# Tuning a nanobody against a DUF302 protein

The nanobody covered a patch of helices, strands and connecting loops on a DUF302 domain-containing protein from Gammaproteobacteria, a surface where hydrophobic side chains lay among acidic and other polar ones. All structures and outcomes below came from computation rather than measurement, so treat the effects on binding as plausible guesses.

Target sequence: MNLPKPGKGAFFLTALLLSTLVLPASPGWTQTLPKPEVVGSSWVYKTQGLYHNVRDDLVQAIQDEGLVISYTAHLASMLRRTADATGAKKQVYENAESLLFCSAELTYELTLSNPHNITLCPYSISIYTLSETPDTVNLSIRAPELEQADYAAVHQLLEQIIAGTLSW

Starting nanobody: QVQLQESGGGLVQAGGSLRLSCAASGSTGSILLMGWYRQAPGKEREQVAGITSGGSTLYADSVKGRFTISRDNDTVYLQMNSLKPEDTAVYYCAAVALIDGSRYGPKLYWGQGTQVTVSS

Predicted structure:
Amino acid sequence: MNLPKPGKGAFFLTALLLSTLVLPASPGWTQTLPKPEVVGSSWVYKTQGLYHNVRDDLVQAIQDEGLVISYTAHLASMLRRTADATGAKKQVYENAESLLFCSAELTYELTLSNPHNITLCPYSISIYTLSETPDTVNLSIRAPELEQADYAAVHQLLEQIIAGTLSW
Amino acid sequence: QVQLQESGGGLVQAGGSLRLSCAASGSTGSILLMGWYRQAPGKEREQVAGITSGGSTLYADSVKGRFTISRDNDTVYLQMNSLKPEDTAVYYCAAVALIDGSRYGPKLYWGQGTQVTVSS
């Protein structure tokens, strides 16, 4: 008996259907660092969202680098508390904080080579919303300069933390 | 000890273009920041453009919109378009590198420079 077999067409069709079910690769995400706005001596990264959500992501990104936040400066609340004494008439920020932290390893390396690099610690990232645009969250760091080589190492860490905060 | 080698300089007519390249070698560490400076005769050296390891860029106001810095690993490029006679200078590559983080910290390194001459 010839098994008239499952014809080549039936097996080829089954194999071709399996071939044609090869799913396209998922679109690759382009993993680029967002471009900052350069404003004076600051690099400002902007994102849309709720302040507290972005702040929580920033805290997590700092902790993901193995770092501990040693202090948080509450600039918006300080400016509100002092407005009468300073004669301030305009509330610039809805929310504003600076998160201060160091890397023990990086700070040791920088101060070993030059003990006056102690002034680079603590490192900081400022997070704030302007009163006019409360849904735009700003993350700001000091701009790098080629002739400030020791700060360039700190700046690289700060950019990594910002990239992590912006979900990259 | 990082060595920087520039190329691509030369003589060009005003309105023309040049592309400078700078390759870094000798480093086993991280190159944190690369860029270009220039120095015209009788003038102070000035920063032209810089690029971080993350790809963020900065430019002098005098070159914004005409010059583009880019980076591929340890090679940096400066595309110079719409060149003007006032762009005539020696162009120096610069890099900040961390070679031995426990001993020397980050250092700024310079290339030997390449002449760019823009004739009117």

Numbering runs sequentially along each chain and follows no antibody scheme. Every substitution was made in the nanobody, and each variant was compared with the working design, meaning the best one up to that point.

## 1. Pro106→Val

Pro106→Val in CDR3 ranked worse and was dropped. The proline had rested against target Leu110, Ala149 and Asp150, whereas the valine variant could not be placed reliably. Valine is also nonpolar, so the ring's shape or its restraint on the backbone may have mattered.

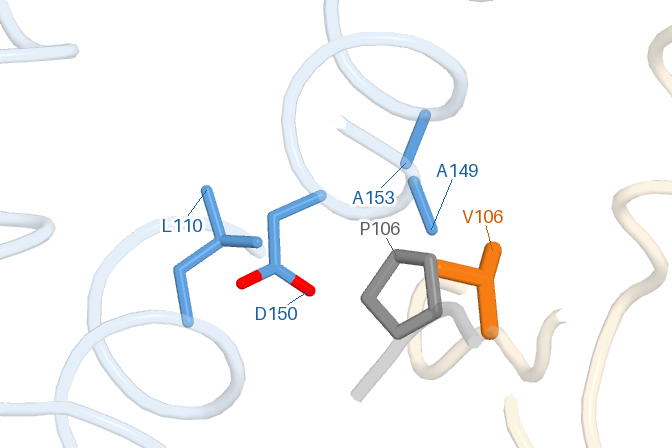
Pro106→Val, with the old side chain in gray, the new one in orange, and target Leu110, Ala149, Asp150 and Ala153 in blue. The close-ups each come from a single predicted structure, whose polar contacts are dashed; a bond that most other predictions lack is treated as absent in the text.

## 2. Leu33→Phe

Leu33→Phe in CDR1 was predicted to impair binding. The leucine had touched target Leu146, and with phenylalanine no dependable binding orientation emerged. A larger, flat ring may have fitted poorly there, and leucine stayed.

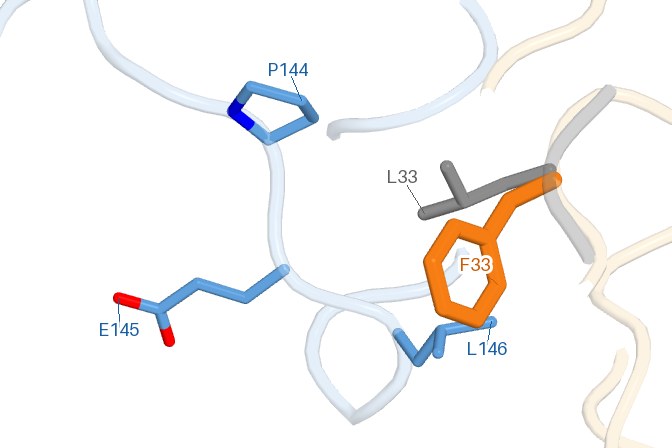
Leu33→Phe, overlaid on the earlier design's pose, beside target Pro144, Glu145 and Leu146.

## 3. Val96→Pro

Val96→Pro in CDR3 ranked below the working design. Valine had made nonpolar contact with target Leu146, Ala149 and Ala152, but the variant's placement was uncertain. Proline removes a backbone hydrogen-bond donor and could have distorted the base of the loop. Valine was retained.

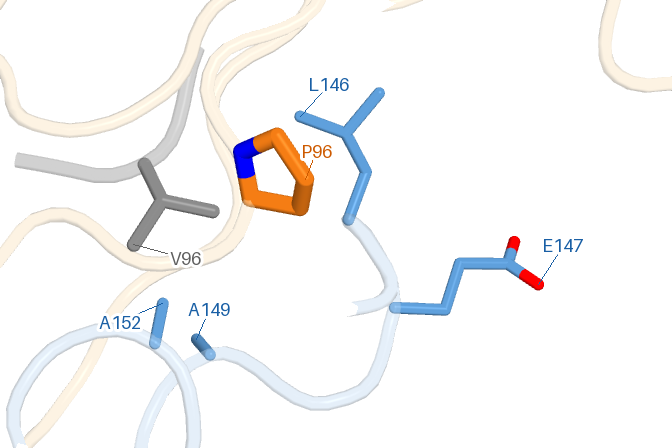
Val96→Pro, superimposed on the earlier design's pose, near target Leu146, Glu147, Ala149 and Ala152.

## 4. Ala95→Val

Ala95→Val was predicted to improve binding and entered the working design. This CDR3 alanine had only grazed target Leu146, and valine made no consistent contact with the target, although nanobody Ser102 now reached target Glu109. The direct contacts did not explain the gain; perhaps valine supported the loop from within.

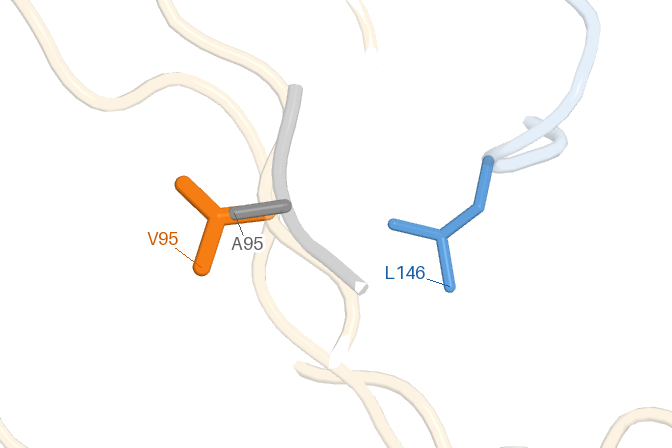
Ala95→Val, shown with target Leu146.

## 5. Ser53→Met/Gly54→Phe

The CDR2 pair Ser53→Met/Gly54→Phe ranked far better, and both substitutions were carried forward. Position 53 traded a hydrogen bond to target Gln156 for packing against the same residue. Gly54 had merely brushed target Trp29 and Glu159, while phenylalanine lay against target Leu33, Glu159, Gln160 and Ala163. Nanobody Ser102 lost its contact with target Glu109.

Covering that surface with a ring was a plausible source of the gain, but this variant alone could not separate the two substitutions.

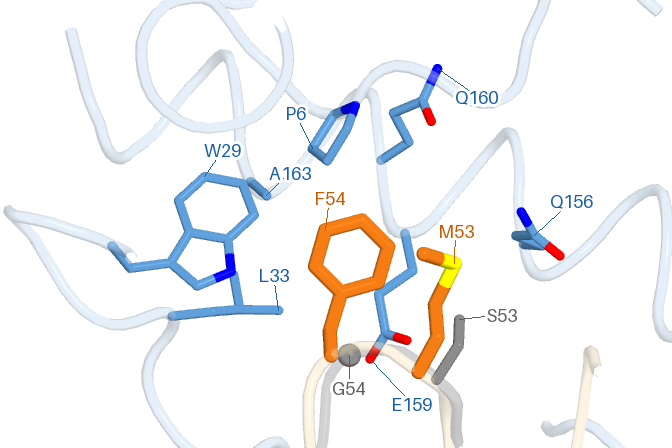
Ser53→Met/Gly54→Phe among target residues including Trp29, Leu33, Gln156, Glu159, Gln160 and Ala163.

## 6. Met53→Ser

The reversion Met53→Ser ranked better and became the working design. Serine recovered its hydrogen bond to target Gln156, which apparently suited that polar amide more than methionine's packing did. The design now differed from variant 4 only by Phe54, so the large predicted gain in variant 5 could be credited to the phenylalanine.

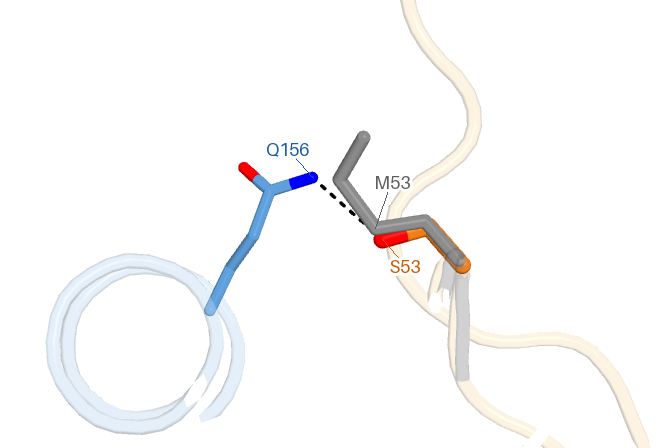
Met53→Ser next to target Gln156.

## 7. Thr52→Arg

Thr52→Arg in CDR2 was predicted to impair binding severely and was discarded. Threonine had sat against target Trp43 and Glu159, hydrogen-bonding to the latter. Arginine might seem a natural partner for glutamate, yet the variant gave no trustworthy complex. Its long side chain probably did not fit the space threonine occupied.

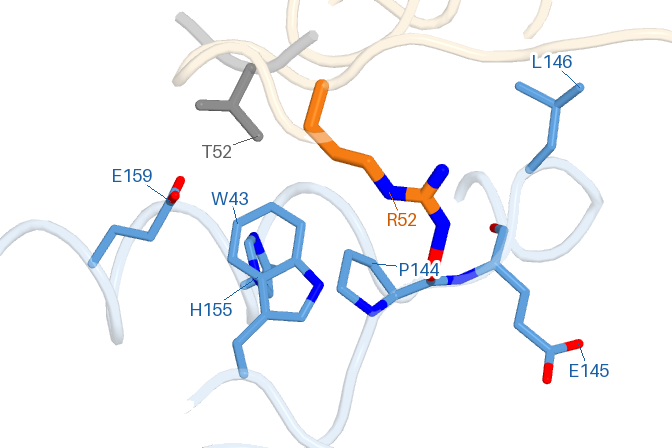
Thr52→Arg with nearby target residues, including Trp43, Leu146, His155 and Glu159.

## 8. Ser102→Gly

Ser102→Gly left the ranking about the same, so serine stayed. In the working design this CDR3 residue had no lasting contact with the target, and glycine only skimmed target Glu109. There seemed to be little to lose by removing the side chain.

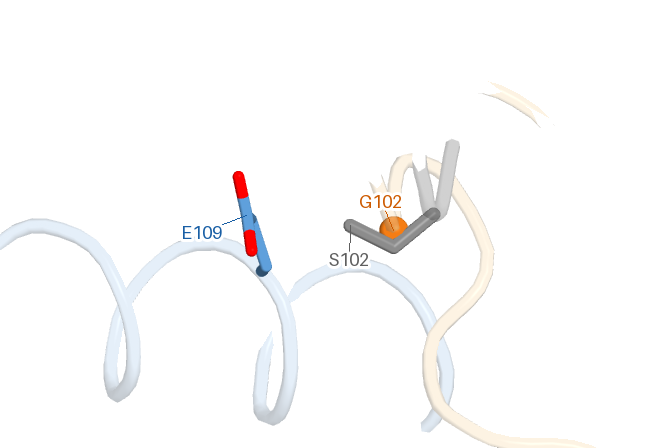
Ser102→Gly, shown with target Glu109.

## 9. Ser56→Met

With Ser56→Met in CDR2, the design ranked far worse. Serine had touched target Pro36 and Trp43 while hydrogen-bonding to target Glu159. Methionine kept the packing and added target Lys35, but lost the hydrogen bond. The extra contact apparently could not replace a small, well-placed hydroxyl, and serine was kept.

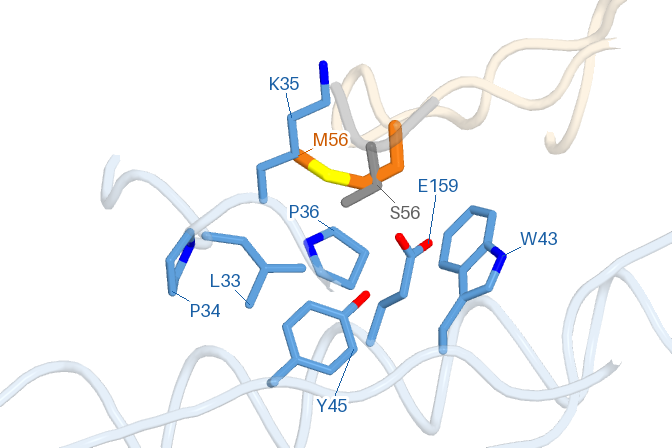
Ser56→Met beside target residues including Lys35, Pro36, Trp43 and Glu159.

## 10. Gly35→Val

Gly35→Val, at the end of CDR1, greatly impaired predicted binding and was rejected. Glycine had scarcely reached target Leu146, and valine packed against it. However, nanobody Tyr37 lost its packing with target Glu147, and nanobody Gln47 lost both its packing with target Leu146 and its hydrogen bond to that residue's backbone. Glycine probably left room for the target loop to settle against the framework.

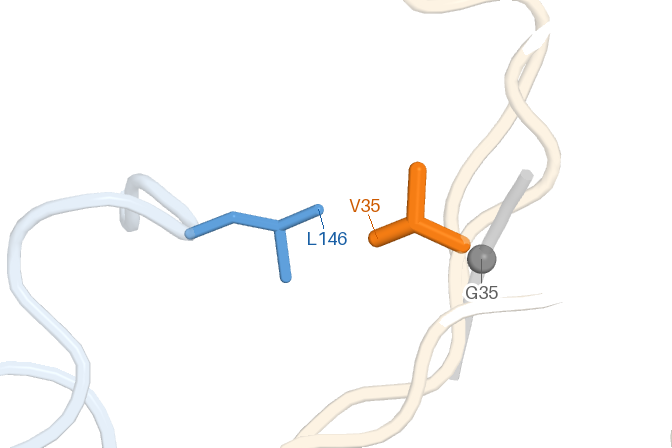
Gly35→Val next to target Leu146.

## 11. Leu32→Asn

Leu32→Asn in CDR1 ranked worse, leaving leucine in place. Both side chains contacted target Ala153 and Gln156, and asparagine added a hydrogen bond to that glutamine. Meanwhile, nanobody Ser53 lost its own bond to the same residue, and nanobody Gln47 stopped packing against target Leu146. The new bond may simply have displaced an existing one, and added contacts from nanobody Val96 and Pro106 did not compensate.

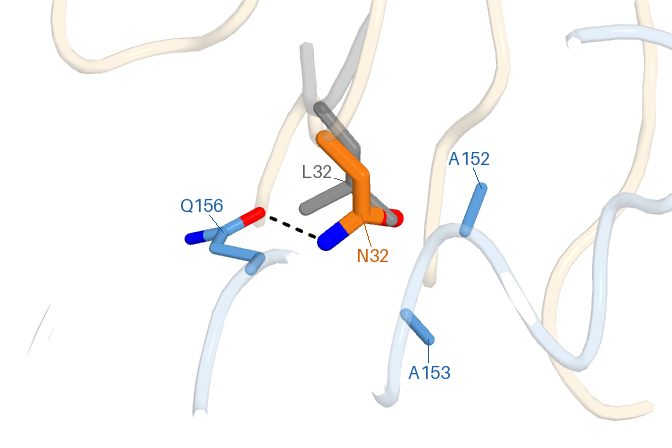
Leu32→Asn alongside target Ala152, Ala153 and Gln156.

## 12. Leu58→Pro

A large drop in rank followed Leu58→Pro in CDR2, which was not kept. Leucine had bridged target Trp43 and Pro144, whereas proline reached only the tryptophan. Nanobody Leu33 gained contact with target Ala152, but nanobody Gln47 lost its hydrogen bond and packing with target Leu146. Proline may have both shortened the reach and disturbed the local backbone.

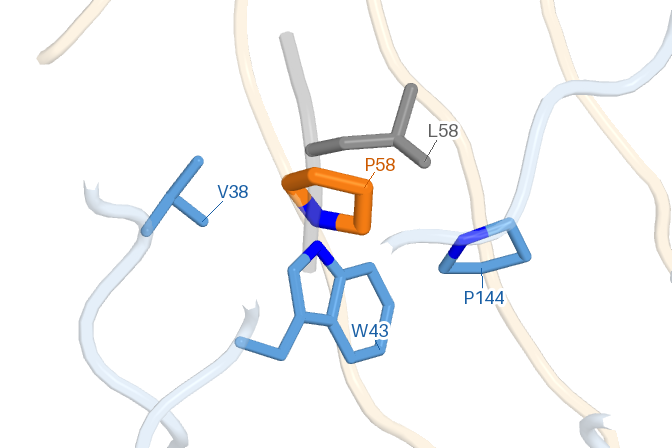
Leu58→Pro near target Val38, Trp43 and Pro144.

## 13. Val96→Ala/Pro106→Ala

Together, Val96→Ala/Pro106→Ala were predicted to impair binding, and neither was retained. Both alanines still touched target Ala149, but position 96 lost target Leu146, and position 106 lost target Leu110 and Asp150.

Elsewhere in CDR3, Arg103 gained a salt bridge to target Glu105, while nanobody Tyr104 met target Leu106 and formed a backbone hydrogen bond with target Glu109. The original packing seemed to be worth more, though the cost could not be assigned to either substitution alone.

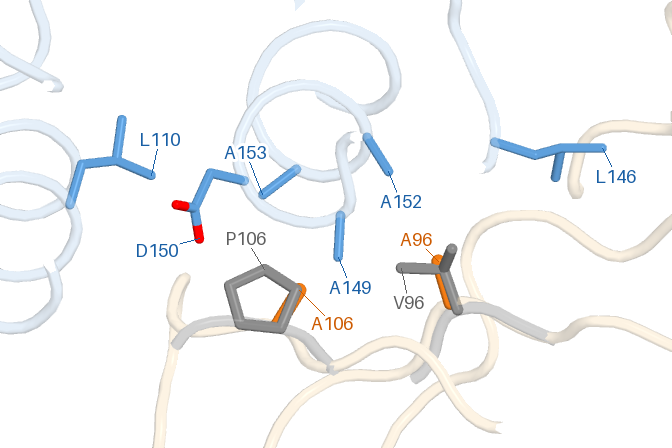
Val96→Ala/Pro106→Ala with target residues including Leu110, Leu146, Ala149 and Asp150.

## 14. Ser102→Arg

Ser102→Arg made no appreciable difference to predicted binding, and the working design was unchanged. Where serine had lacked a stable contact, arginine only brushed target Glu109, without forming a salt bridge. Taken with the glycine variant, this suggested a tolerant position at the edge of the interface.

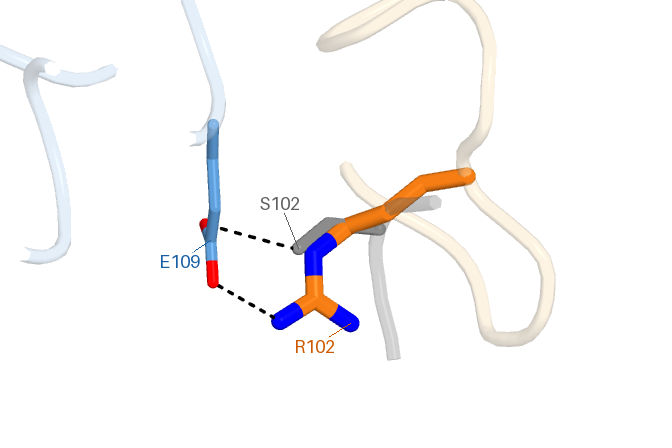
Ser102→Arg, shown with target Glu109.

## 15. Leu108→Gln

Leu108→Gln in CDR3 ranked worse and was set aside. Leucine had lain against target Leu146 and Glu147. Glutamine kept the glutamate contact but exchanged packing on target Leu146 for a hydrogen bond to its backbone, while nanobody Gln47 lost its bond to that backbone. Although nanobody Leu33 picked up target Pro144, the likely net effect was poorer hydrophobic cover with no extra hydrogen bonding.

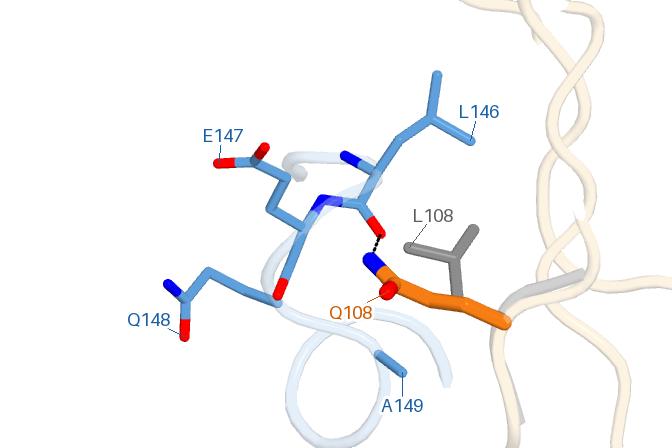
Leu108→Gln beside target Leu146, Glu147, Gln148 and Ala149.

## 16. Ser56→Phe

Ser56→Phe ranked far worse and was not adopted. Serine had fitted against target Pro36 and Trp43 and bonded to target Glu159, but the phenylalanine variant could not be positioned with confidence. As with methionine, added bulk and the missing hydroxyl were both plausible causes.

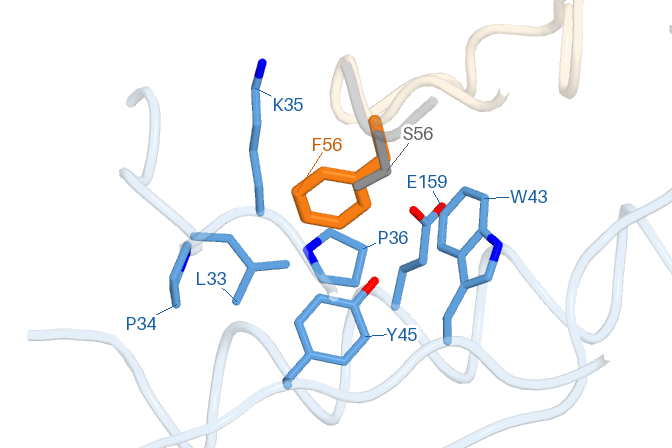
Ser56→Phe near target residues including Lys35, Pro36, Trp43 and Glu159.

## What the target wants from a binder

The best design overall was variant 6, carrying Gly54→Phe/Ala95→Val. It ranked far better than the starting nanobody, and its interface was predicted with moderate confidence.

Final nanobody: QVQLQESGGGLVQAGGSLRLSCAASGSTGSILLMGWYRQAPGKEREQVAGITSFGSTLYADSVKGRFTISRDNDTVYLQMNSLKPEDTAVYYCAVVALIDGSRYGPKLYWGQGTQVTVSS

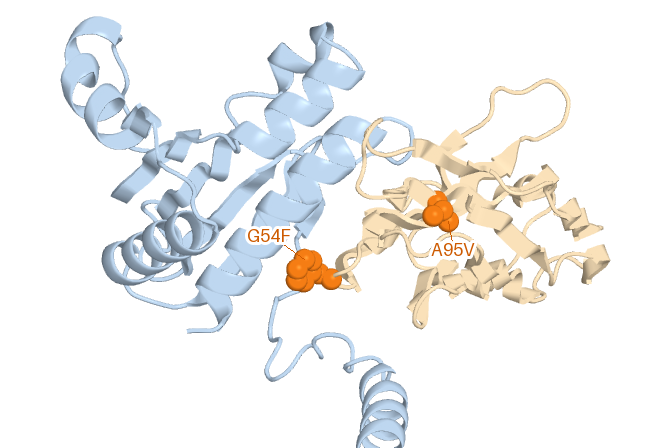
The whole final complex, with the target in pale blue, the nanobody in pale orange, and the side chains that differ from the start as orange spheres.

The predictions favored a snug, largely nonpolar cradle for target Leu146, formed by nanobody Leu33, Tyr37, Gln47, Val96 and Leu108, with Gly35 apparently leaving room. The framework's Tyr37 and Gln47 also hydrogen-bonded to that target loop's backbone, and its Arg45 paired with target Glu147, though none of these three was varied.

In CDR2, the preference was for an aromatic ring at 54, leucine at 58, and small hydroxyl side chains at 52, 53 and 56 to bond with target Gln156 and Glu159. Nanobody Leu32 and Pro106 were favored against the target's helices, as was Val95 despite its lack of steady contact. Nanobody position 102 tolerated both glycine and arginine.

The predictions argued against extra bulk at nanobody positions 33, 35, 52 and 56, proline at 58 or 96, polar amides at 32 or 108, and trimming 96 and 106 together. A new contact often ranked poorly when it came at the expense of existing ones.